The starting design is a helical minibinder of 82 residues, modelled against a bacterial DUF1801 domain-containing protein. All structures and outcomes described here are computed, and none of the effects on binding has been tested by experiment.

Target sequence: MSEYIAIFPAPVRAKLKKIRAIVRKNAPGALEKMSYGMPAYSLNGVLVYFNAFEKHIGIYIMPSAITHFQKEIAGYSTSKGTIRLPLEGRLPEGLIARIVRFRVKENAAKKNQSAASYHRAKKKARKSKV

Starting binder sequence: SNEEDDIAIIARLWDISDDPKEMLKLVKRIVKRGVDPEELKKRLRKVYKKQFGDGSEDDEEELEEFMKLAEKLVKLLEEEMQ

Modelled complex:
């Protein structure tokens, strides 16, 4: 993580450090790692990724978060699951924090749903083989 | 897990596919992992459908657009591994 941040110019480093701090504060149980050279966080599955590019910082927040926050992020460039933050201007720290907290809750709920679906699928398969 | 890493690749491809410098950085990292390019392509297709697919016509078109990015990645991986 620190080595990744160190390769960028000082203004970009400051923004990356701030995003890292926001994620750590709002998802204190998340594992921090590098995934194919990109800062990655997992907590009950993929939480968020972020990466700095020449003209923007991309934060991968999943398509579900893009849909959930669509009014608040309407002024940003987005992809299927990424919000693109211009390197110019101020960082939307409050929005990032709310997105991270939403992702934590969503992952926790998905983990419970996936476990339940998996167990039901196993029971159904056993019955069909009788 | 491989799924988390594959989602990370998908996210990067959406952002960097038209940036040759960034694509080369991603390629070099994948090569270091020793991942088979054809196996990776198959996994990315499966993970994309699982995470983003609902079976609609729009999803099929979006999948095909994404798979063009995945093919570009595979070609670059094969070139770098030579």
């Amino acid at each position: 993580m620190s080595e990744y941040i160190a390769i960028f110019p000082a203004p970009v480093r400051a923004k990356l450090k701030k995003i890292r701090a926001i994620v750590r504060k709002n998802a204190p149980g998340a594992l921090e790692k590098m995934s194919y050279g990109m800062p990655a966080y997992s907590l009950n599955g993929v939480l968020v990724y972020f990466n700095a590019f020449e003209k923007h910082i991309g934060i991968y927040i999943m398509p579900s978060a893009i849909t959930h926050f669509q009014k608040e992020i309407a002024g940003y460039s987005t992809s299927k699951g990424t919000i693109r933050l211009p390197l110019e201007g101020r960082l939307p720290e409050g929005l990032i924090a709310r997105i991270v907290r939403f992702r934590v809750k969503e992952n926790a709920a998905k983990k419970n749903q996936s476990a339940a679906s998996y167990h039901r699928a196993k029971k159904k398969a056993r019955k069909s083989k009788v | 897990s491989n799924e988390e890493d594959d989602i990370a690749i998908i996210a990067r491809l959406w952002d960097i596919s038209d940036d040759p410098k960034e694509m080369l950085k991603l390629v070099k990292r994948i090569v270091k992992r020793g991942v088979d390019p054809e196996e990776l392509k198959k996994r990315l297709r499966k993970v994309y459908k699982k995470q983003f697919g609902d079976g609609s016509e729009d999803d099929e078109e979006e999948l095909e657009e994404f798979m063009k990015l995945a093919e570009k990645l595979v070609k670059l991986l094969e070139e770098e591994m030579q």

The binder lays its first helix across the target's strands and neighbouring loops. Near the start of this helix, Glu4 forms a salt bridge with target Lys33, and Asp5 hydrogen-bonds to target Ser35. Binder Ile7, Ala8 and Ala11 cover a patch formed by target Val46, Tyr49 and Tyr60. Further along, binder Arg12 reaches target Tyr36 and Met38, Trp14 rests against target Tyr60 and Lys80, and Asp15 pairs with target Arg84. The second helix meets target Tyr36 through Arg29, Ile30 and Arg33, while the third and fourth touch target Pro63 and Lys80, respectively.

Round 1 makes the edit E62G, which is predicted to be neutral. Glu62, in the binder's fourth helix, forms a salt bridge with target Lys80, whereas glycine makes no lasting contact. Binder Trp14 meanwhile gains contacts with target Pro63 and Gly81. The salt bridge may be worth little, as exposed ion pairs often are, or these gains may offset its loss. The starting design remains the best design so far.

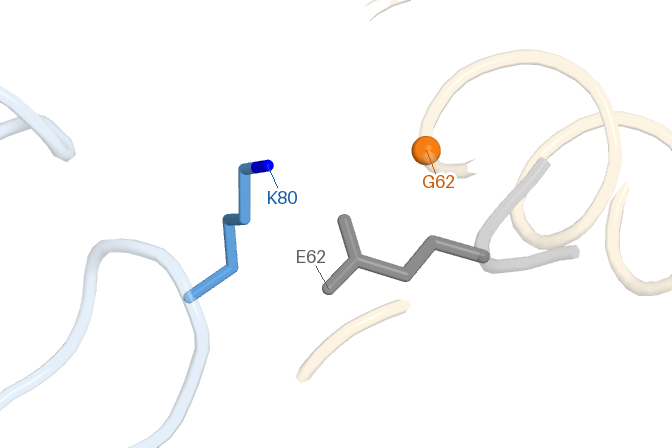
E62G beside target Lys80, with the old side chain in gray, the new one in orange and target residues in blue. Throughout, dashed lines are the polar contacts of just the one model drawn; the text goes by what most predictions agree on, which may be fewer bonds.

In round 2, D5Y gives a much poorer predicted binder and is discarded. Binder Asp5 hydrogen-bonds to target Ser35 and lies against Tyr36, but the tyrosine variant cannot be placed reliably on the target. The ring probably cannot reproduce the hydrogen bond made by the short carboxylate side chain.

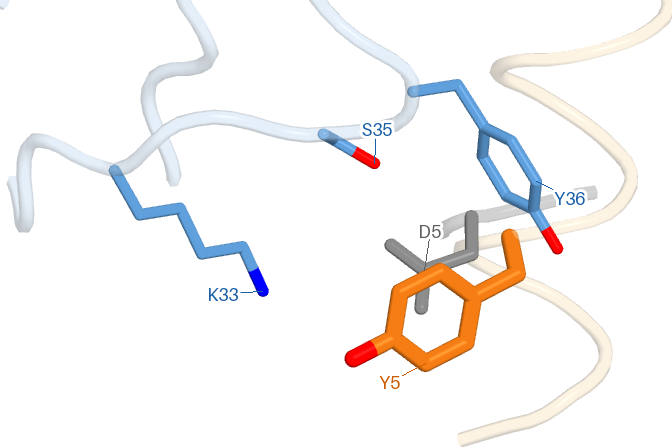
D5Y with target Lys33, Ser35 and Tyr36.

Round 3 combines E4P+A11R, and predicted affinity decreases sharply. No dependable binding mode emerges, and the pair is dropped. Proline removes the group that pairs binder Glu4 with target Lys33, while arginine puts a long, charged chain where Ala11 meets target Tyr60. Either could be responsible.

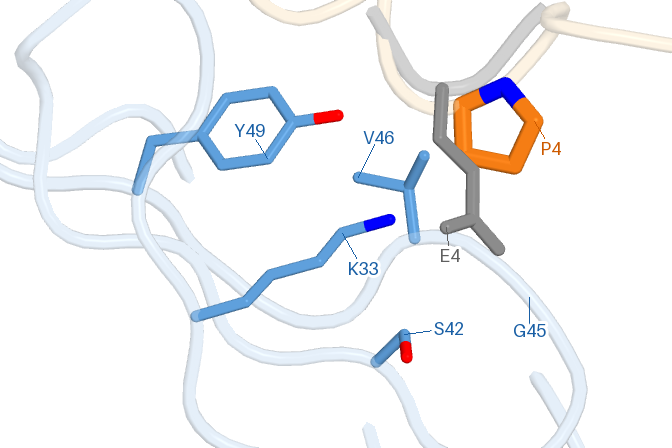
E4P, laid onto the earlier design's pose, with target Lys33, Ser42, Val46 and Tyr49.

Round 4 tests D5W+I30L, which is predicted to be strongly deleterious and is not kept. Both original binder residues touch target Tyr36, and the variant's position is uncertain. Losing the hydrogen bond from Asp5 to target Ser35 would fit round 2, although the leucine may also contribute.

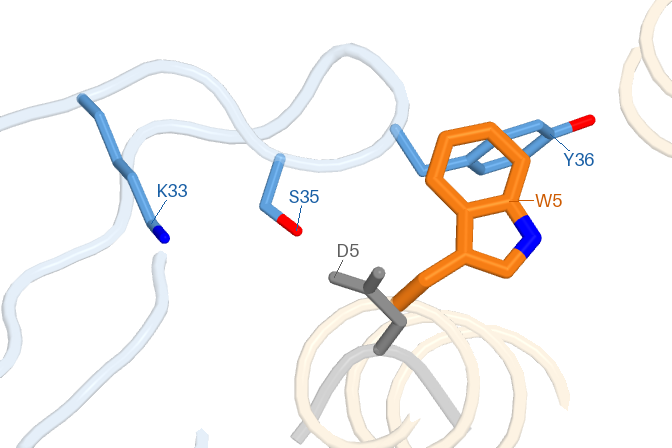
D5W with target Lys33, Ser35 and Tyr36.

With E4M in round 5, the modelled interaction gets stronger. Binder Met4 gives up the salt bridge to target Lys33 but still lies against that residue and Val46, keeps the backbone hydrogen bond with Tyr49, and extends to Ala40, Tyr41 and Ser42. Binder Ala8 also gains a backbone hydrogen bond with target Tyr49, and Trp14 reaches target Pro63. A flexible, nonpolar chain seems to fill this site better than a charged one. The E4M variant becomes the best design so far.

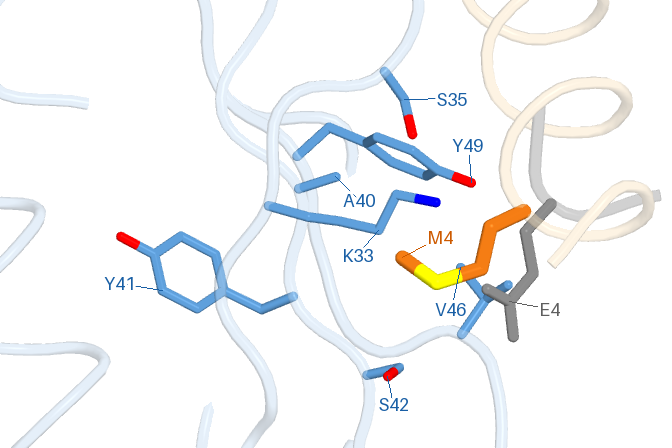
E4M among target Lys33, Ala40, Tyr41, Ser42, Val46 and Tyr49.

Round 6 introduces D5S, which is expected to reduce affinity greatly and is rejected. The model no longer settles on a placement. Since serine is small and can hydrogen-bond, excess bulk cannot be the whole explanation at binder position 5. The reach or charge of aspartate, next to target Ser35, probably matters.

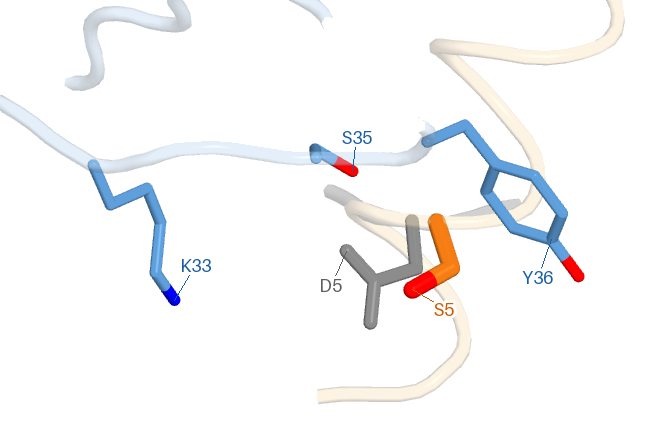
D5S with target Lys33, Ser35 and Tyr36.

In round 7, A11E makes the modelled interaction much weaker and is set aside. Binder Ala11 sits against target Tyr60, and the glutamate variant has no well-defined pose. A carboxylate enclosed beside this ring would probably shed water without finding a compensating partner.

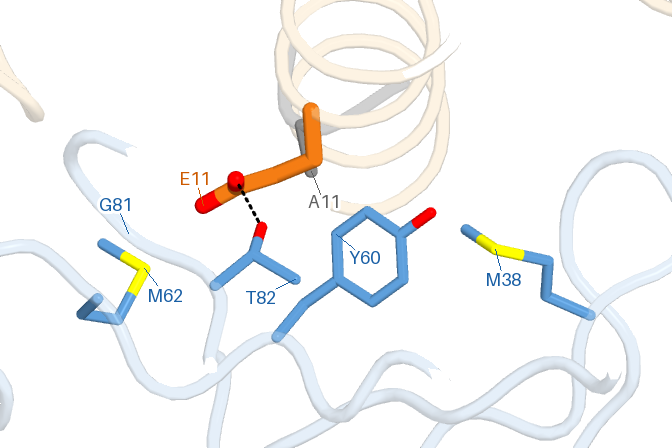
A11E near target Met38, Tyr60, Met62 and Gly81.

Round 8 pairs I9T+R29P and yields a far poorer predicted binder, which is not pursued. Binder Ile9 and Arg29 both contact target Tyr36, and the variant cannot be positioned with confidence. Threonine offers the ring less nonpolar surface, and proline is likely to distort the second helix, but their effects cannot be separated.

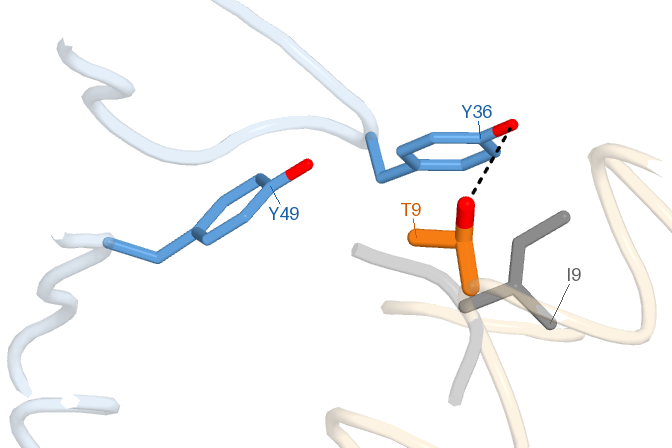
I9T with target Tyr36 and Tyr49.

Under M4A in round 9, predicted affinity decreases steeply, so methionine stays. Alanine is too short to span the surface that binder Met4 covers, from target Lys33 to Val46, and no reliable complex is obtained. This suggests that the gain in round 5 comes from filling the site, beyond simply removing a charge.

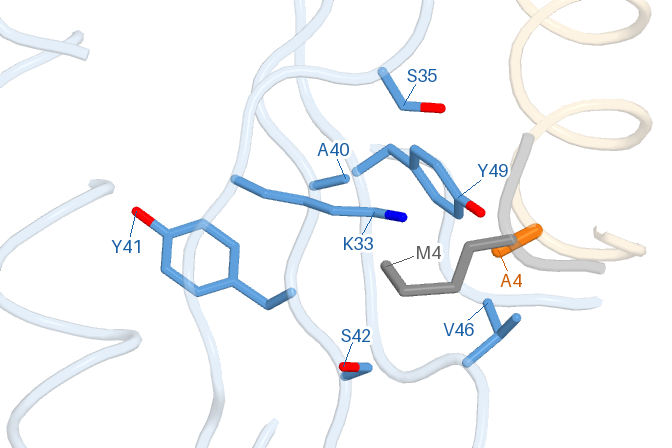
M4A among target Lys33, Ala40, Tyr41, Ser42 and Val46.

Round 10 applies D5L+L26D, a combination predicted to be highly deleterious and left behind. Leucine cannot make the side-chain hydrogen bond from binder Asp5 to target Ser35, and aspartate puts a charge where binder Leu26 now touches target Tyr36. The pose becomes uncertain, and either edit could account for that.

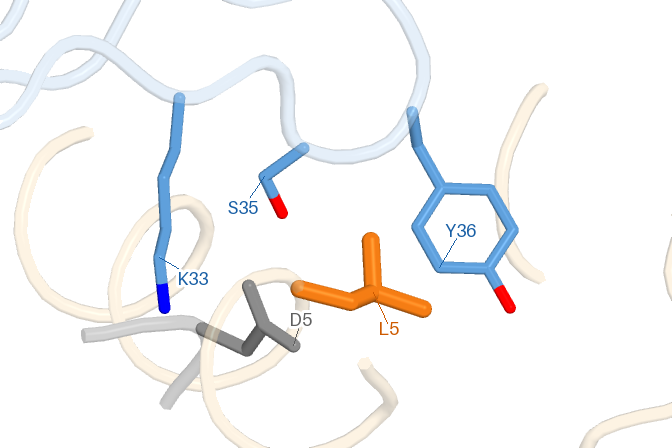
D5L with target Lys33, Ser35 and Tyr36.

The edit in round 11 is A11D, which is expected to reduce affinity severely and is discarded. As with glutamate, the alanine contact with target Tyr60 gives way to an unresolved binding mode. Acids of both lengths fare badly, which points to negative charge as the likely problem at binder position 11.

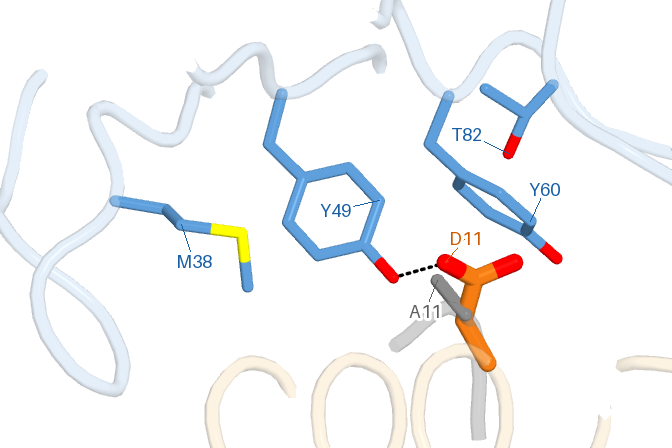
A11D near target Met38, Tyr49, Tyr60 and Thr82.

Round 12 brings D15I+K50R, and the modelled interaction gets far weaker. In the best design so far, binder Asp15 hydrogen-bonds to target Tyr60 and forms a salt bridge with Arg84, neither of which an isoleucine side chain can do. Binder Lys50, in the third helix, has no persistent target contact, so D15I is the likelier cause, though it is not tested alone. The variant lacks a trustworthy pose and is dropped.

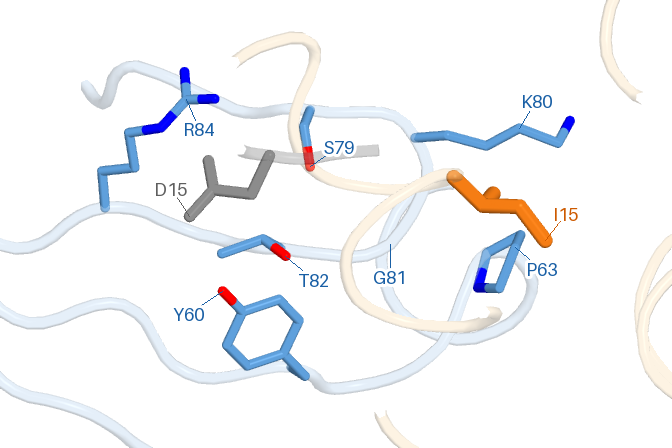
D15I, laid onto the earlier design's pose, with target Tyr60, Thr82 and Arg84.

In round 13, I30V gives a poorer predicted binder and is not adopted. Binder Val30 still touches target Tyr36, but neighbouring Leu26 no longer does. The first helix gains contacts with target Ser35, Phe53 and Tyr60, which apparently do not compensate. The shorter side chain may loosen the fit around the Tyr36 ring.

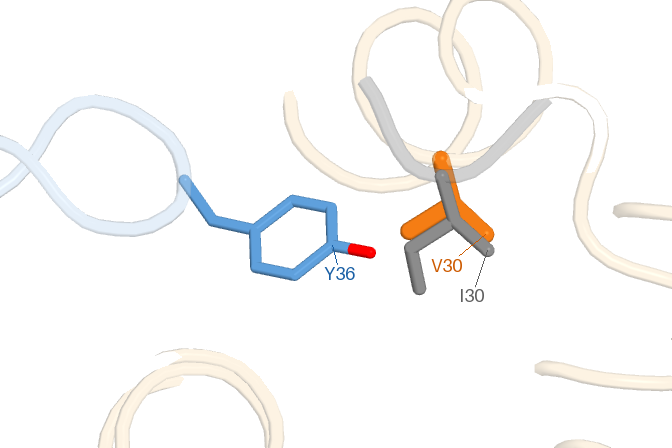
I30V beside target Tyr36.

Round 14 makes the edit R12L, and predicted affinity increases. Binder Arg12 hydrogen-bonds to the backbone of target Tyr36 and lies against Met38. Leucine keeps the Met38 contact and adds Phe53, two nonpolar partners that plausibly suit it better than arginine. Binder Arg29 takes over hydrogen bonding to the Tyr36 backbone, and Ala8 now touches target Ser35. The best design so far becomes E4M+R12L.

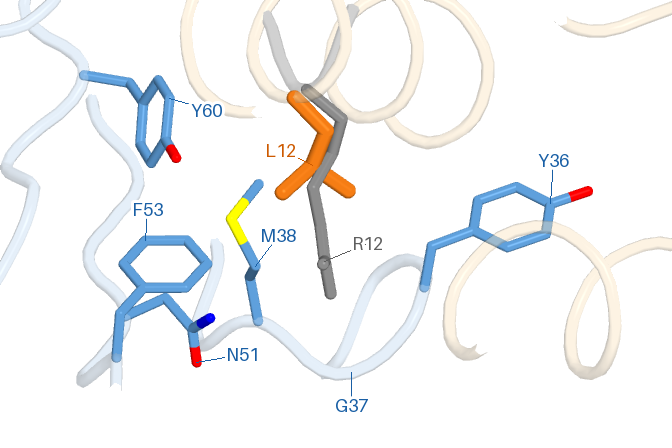
R12L with target Tyr36, Met38 and Phe53.

Round 15 tries A11V+L12Q, which is predicted to be very deleterious and is rejected. Glutamine brings a polar amide to the place where binder Leu12 meets target Met38 and Phe53. Valine, beside target Tyr60, branches close to the backbone and favors a helix less than alanine does. With no credible pose, neither edit can be singled out.

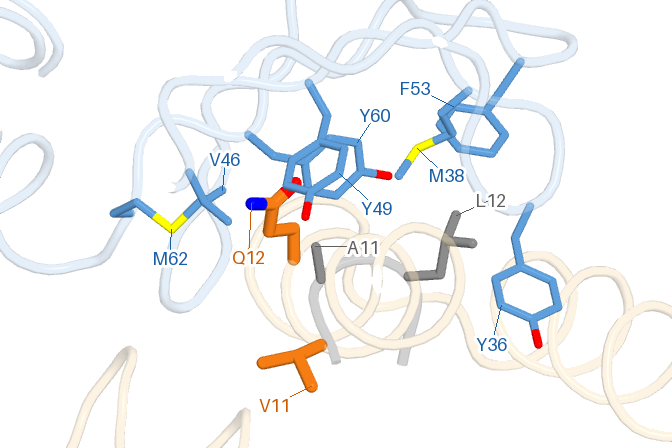
L12Q and A11V, laid onto the earlier design's pose, with target Met38, Tyr49, Phe53 and Tyr60.

With I7V+D15V in round 16, predicted affinity decreases greatly, and neither edit is retained. Binder Ile7 contacts target Val46 and Tyr49, whereas Val7 holds no stable contact. Binder Asp15 hydrogen-bonds to target His56 and pairs with Arg84, while Val15 only grazes Ser79 and Thr82. The binder shifts, separating its Leu12 from target Phe53 and its Trp14 from Pro63, and breaking the backbone hydrogen bond between its Ala8 and target Tyr49. Both edits remove contacts, so both may contribute.

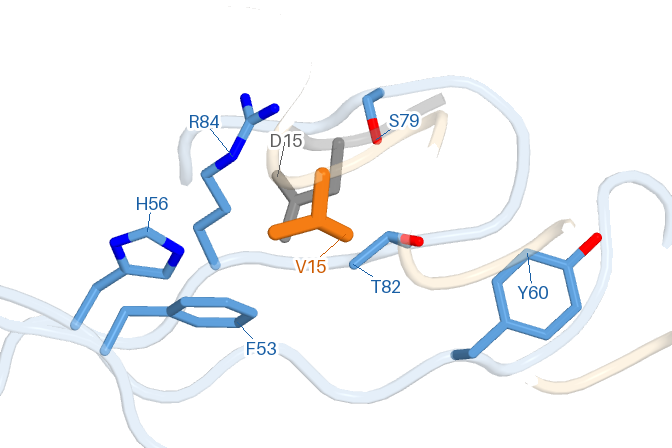
D15V with target His56, Ser79, Thr82 and Arg84.

Round 17 combines A11Y+R29L, which is expected to enhance affinity. Where binder Ala11 touches only target Tyr60, Tyr11 also lies against Tyr49, Ile61 and Gly81 and hydrogen-bonds to the Ile61 backbone. The site evidently has room for an uncharged ring. Binder Leu29 stays against target Tyr36 but loses arginine's hydrogen bond and its contact with Gly37. Elsewhere, binder Asp15 gains contact with target His56 and Thr82, while the Ala8 hydrogen bond to target Tyr49 and the Trp14 contact with target Pro63 disappear. Tyrosine is a plausible source of the gain, but the edits are not isolated. Both join the best design so far.

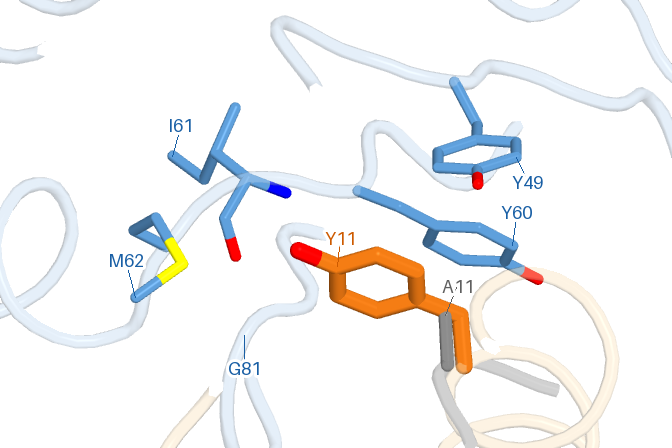
A11Y among target Tyr49, Tyr60, Ile61 and Gly81.

In round 18, R33K leaves predicted affinity essentially unchanged, and arginine is retained. Either side chain at binder position 33 rests against target Tyr36, and the lysine variant adds a backbone hydrogen bond between binder Met4 and target Ser35. The two long, positively charged residues appear interchangeable here.

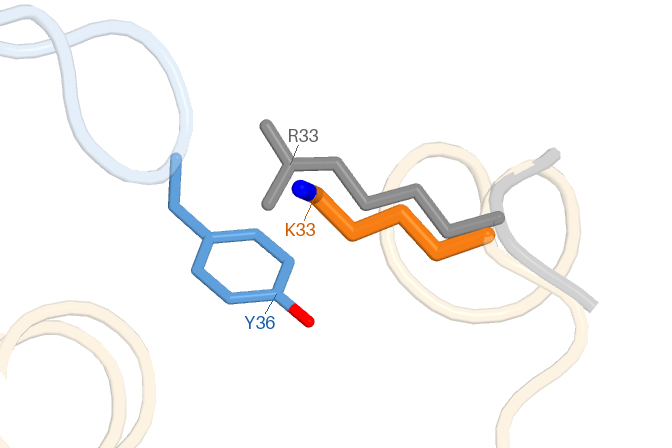
R33K beside target Tyr36.

Round 19 tests R33V, which is predicted to be deleterious and is not carried forward. Binder Val33 still contacts target Tyr36, while binder Asp15 fits less closely against target His56. The contacts do not clearly explain the result, though a long, cationic chain may suit the tyrosine ring better than a short, branched one.

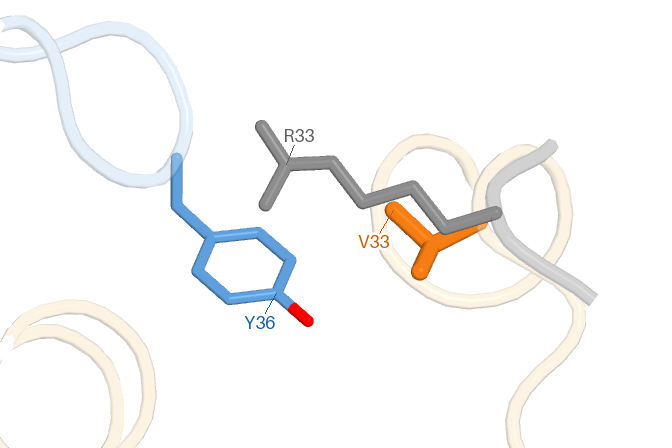
R33V beside target Tyr36.

The best design overall carries E4M+A11Y+R12L+R29L. It is a far better predicted binder than the starting design, and its interface is modelled with confidence.

Final binder sequence: SNEMDDIAIIYLLWDISDDPKEMLKLVKLIVKRGVDPEELKKRLRKVYKKQFGDGSEDDEEELEEFMKLAEKLVKLLEEEMQ

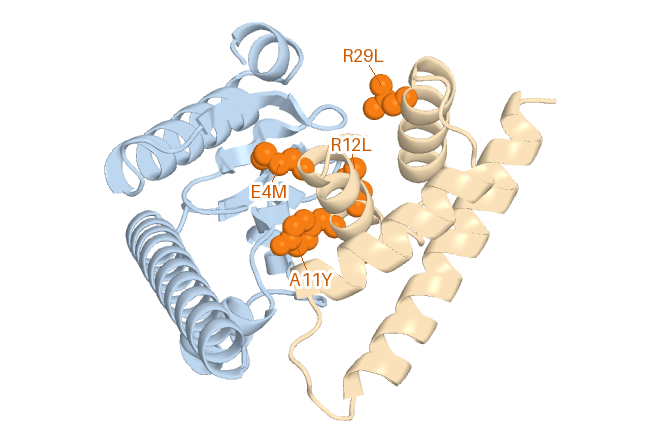
The whole final complex, with the target in pale blue, the binder in pale orange and the side chains that differ from the start as orange spheres.

For this target, the predictions favor a first helix that combines well-fitted nonpolar side chains with specific polar contacts. Binder position 4 does best with a long, flexible methionine against target Lys33 and Ala40 to Ser42, and position 12 with leucine against target Met38 and Phe53. Tyrosine at position 11 fits among target Tyr49, Tyr60 and Ile61, although its predicted benefit is seen only together with Leu29. The polar anchors are binder Asp5, facing target Ser35, and Asp15, facing target His56, Tyr60 and Arg84. Every variant that replaces either fares much worse, but only Asp5 is edited alone.

The models also favor surrounding target Tyr36 with binder Ile9, Leu29, Ile30 and an arginine or lysine at position 33, and keeping Ile7 against target Val46 and Tyr49, though the evidence for positions 7, 9 and 29 comes from paired edits. The salt bridge from binder Glu62 appears dispensable. The changes to avoid, on these predictions, are alanine at position 4, an acid at position 11, valine at position 30 or 33, and the loss of either anchoring aspartate.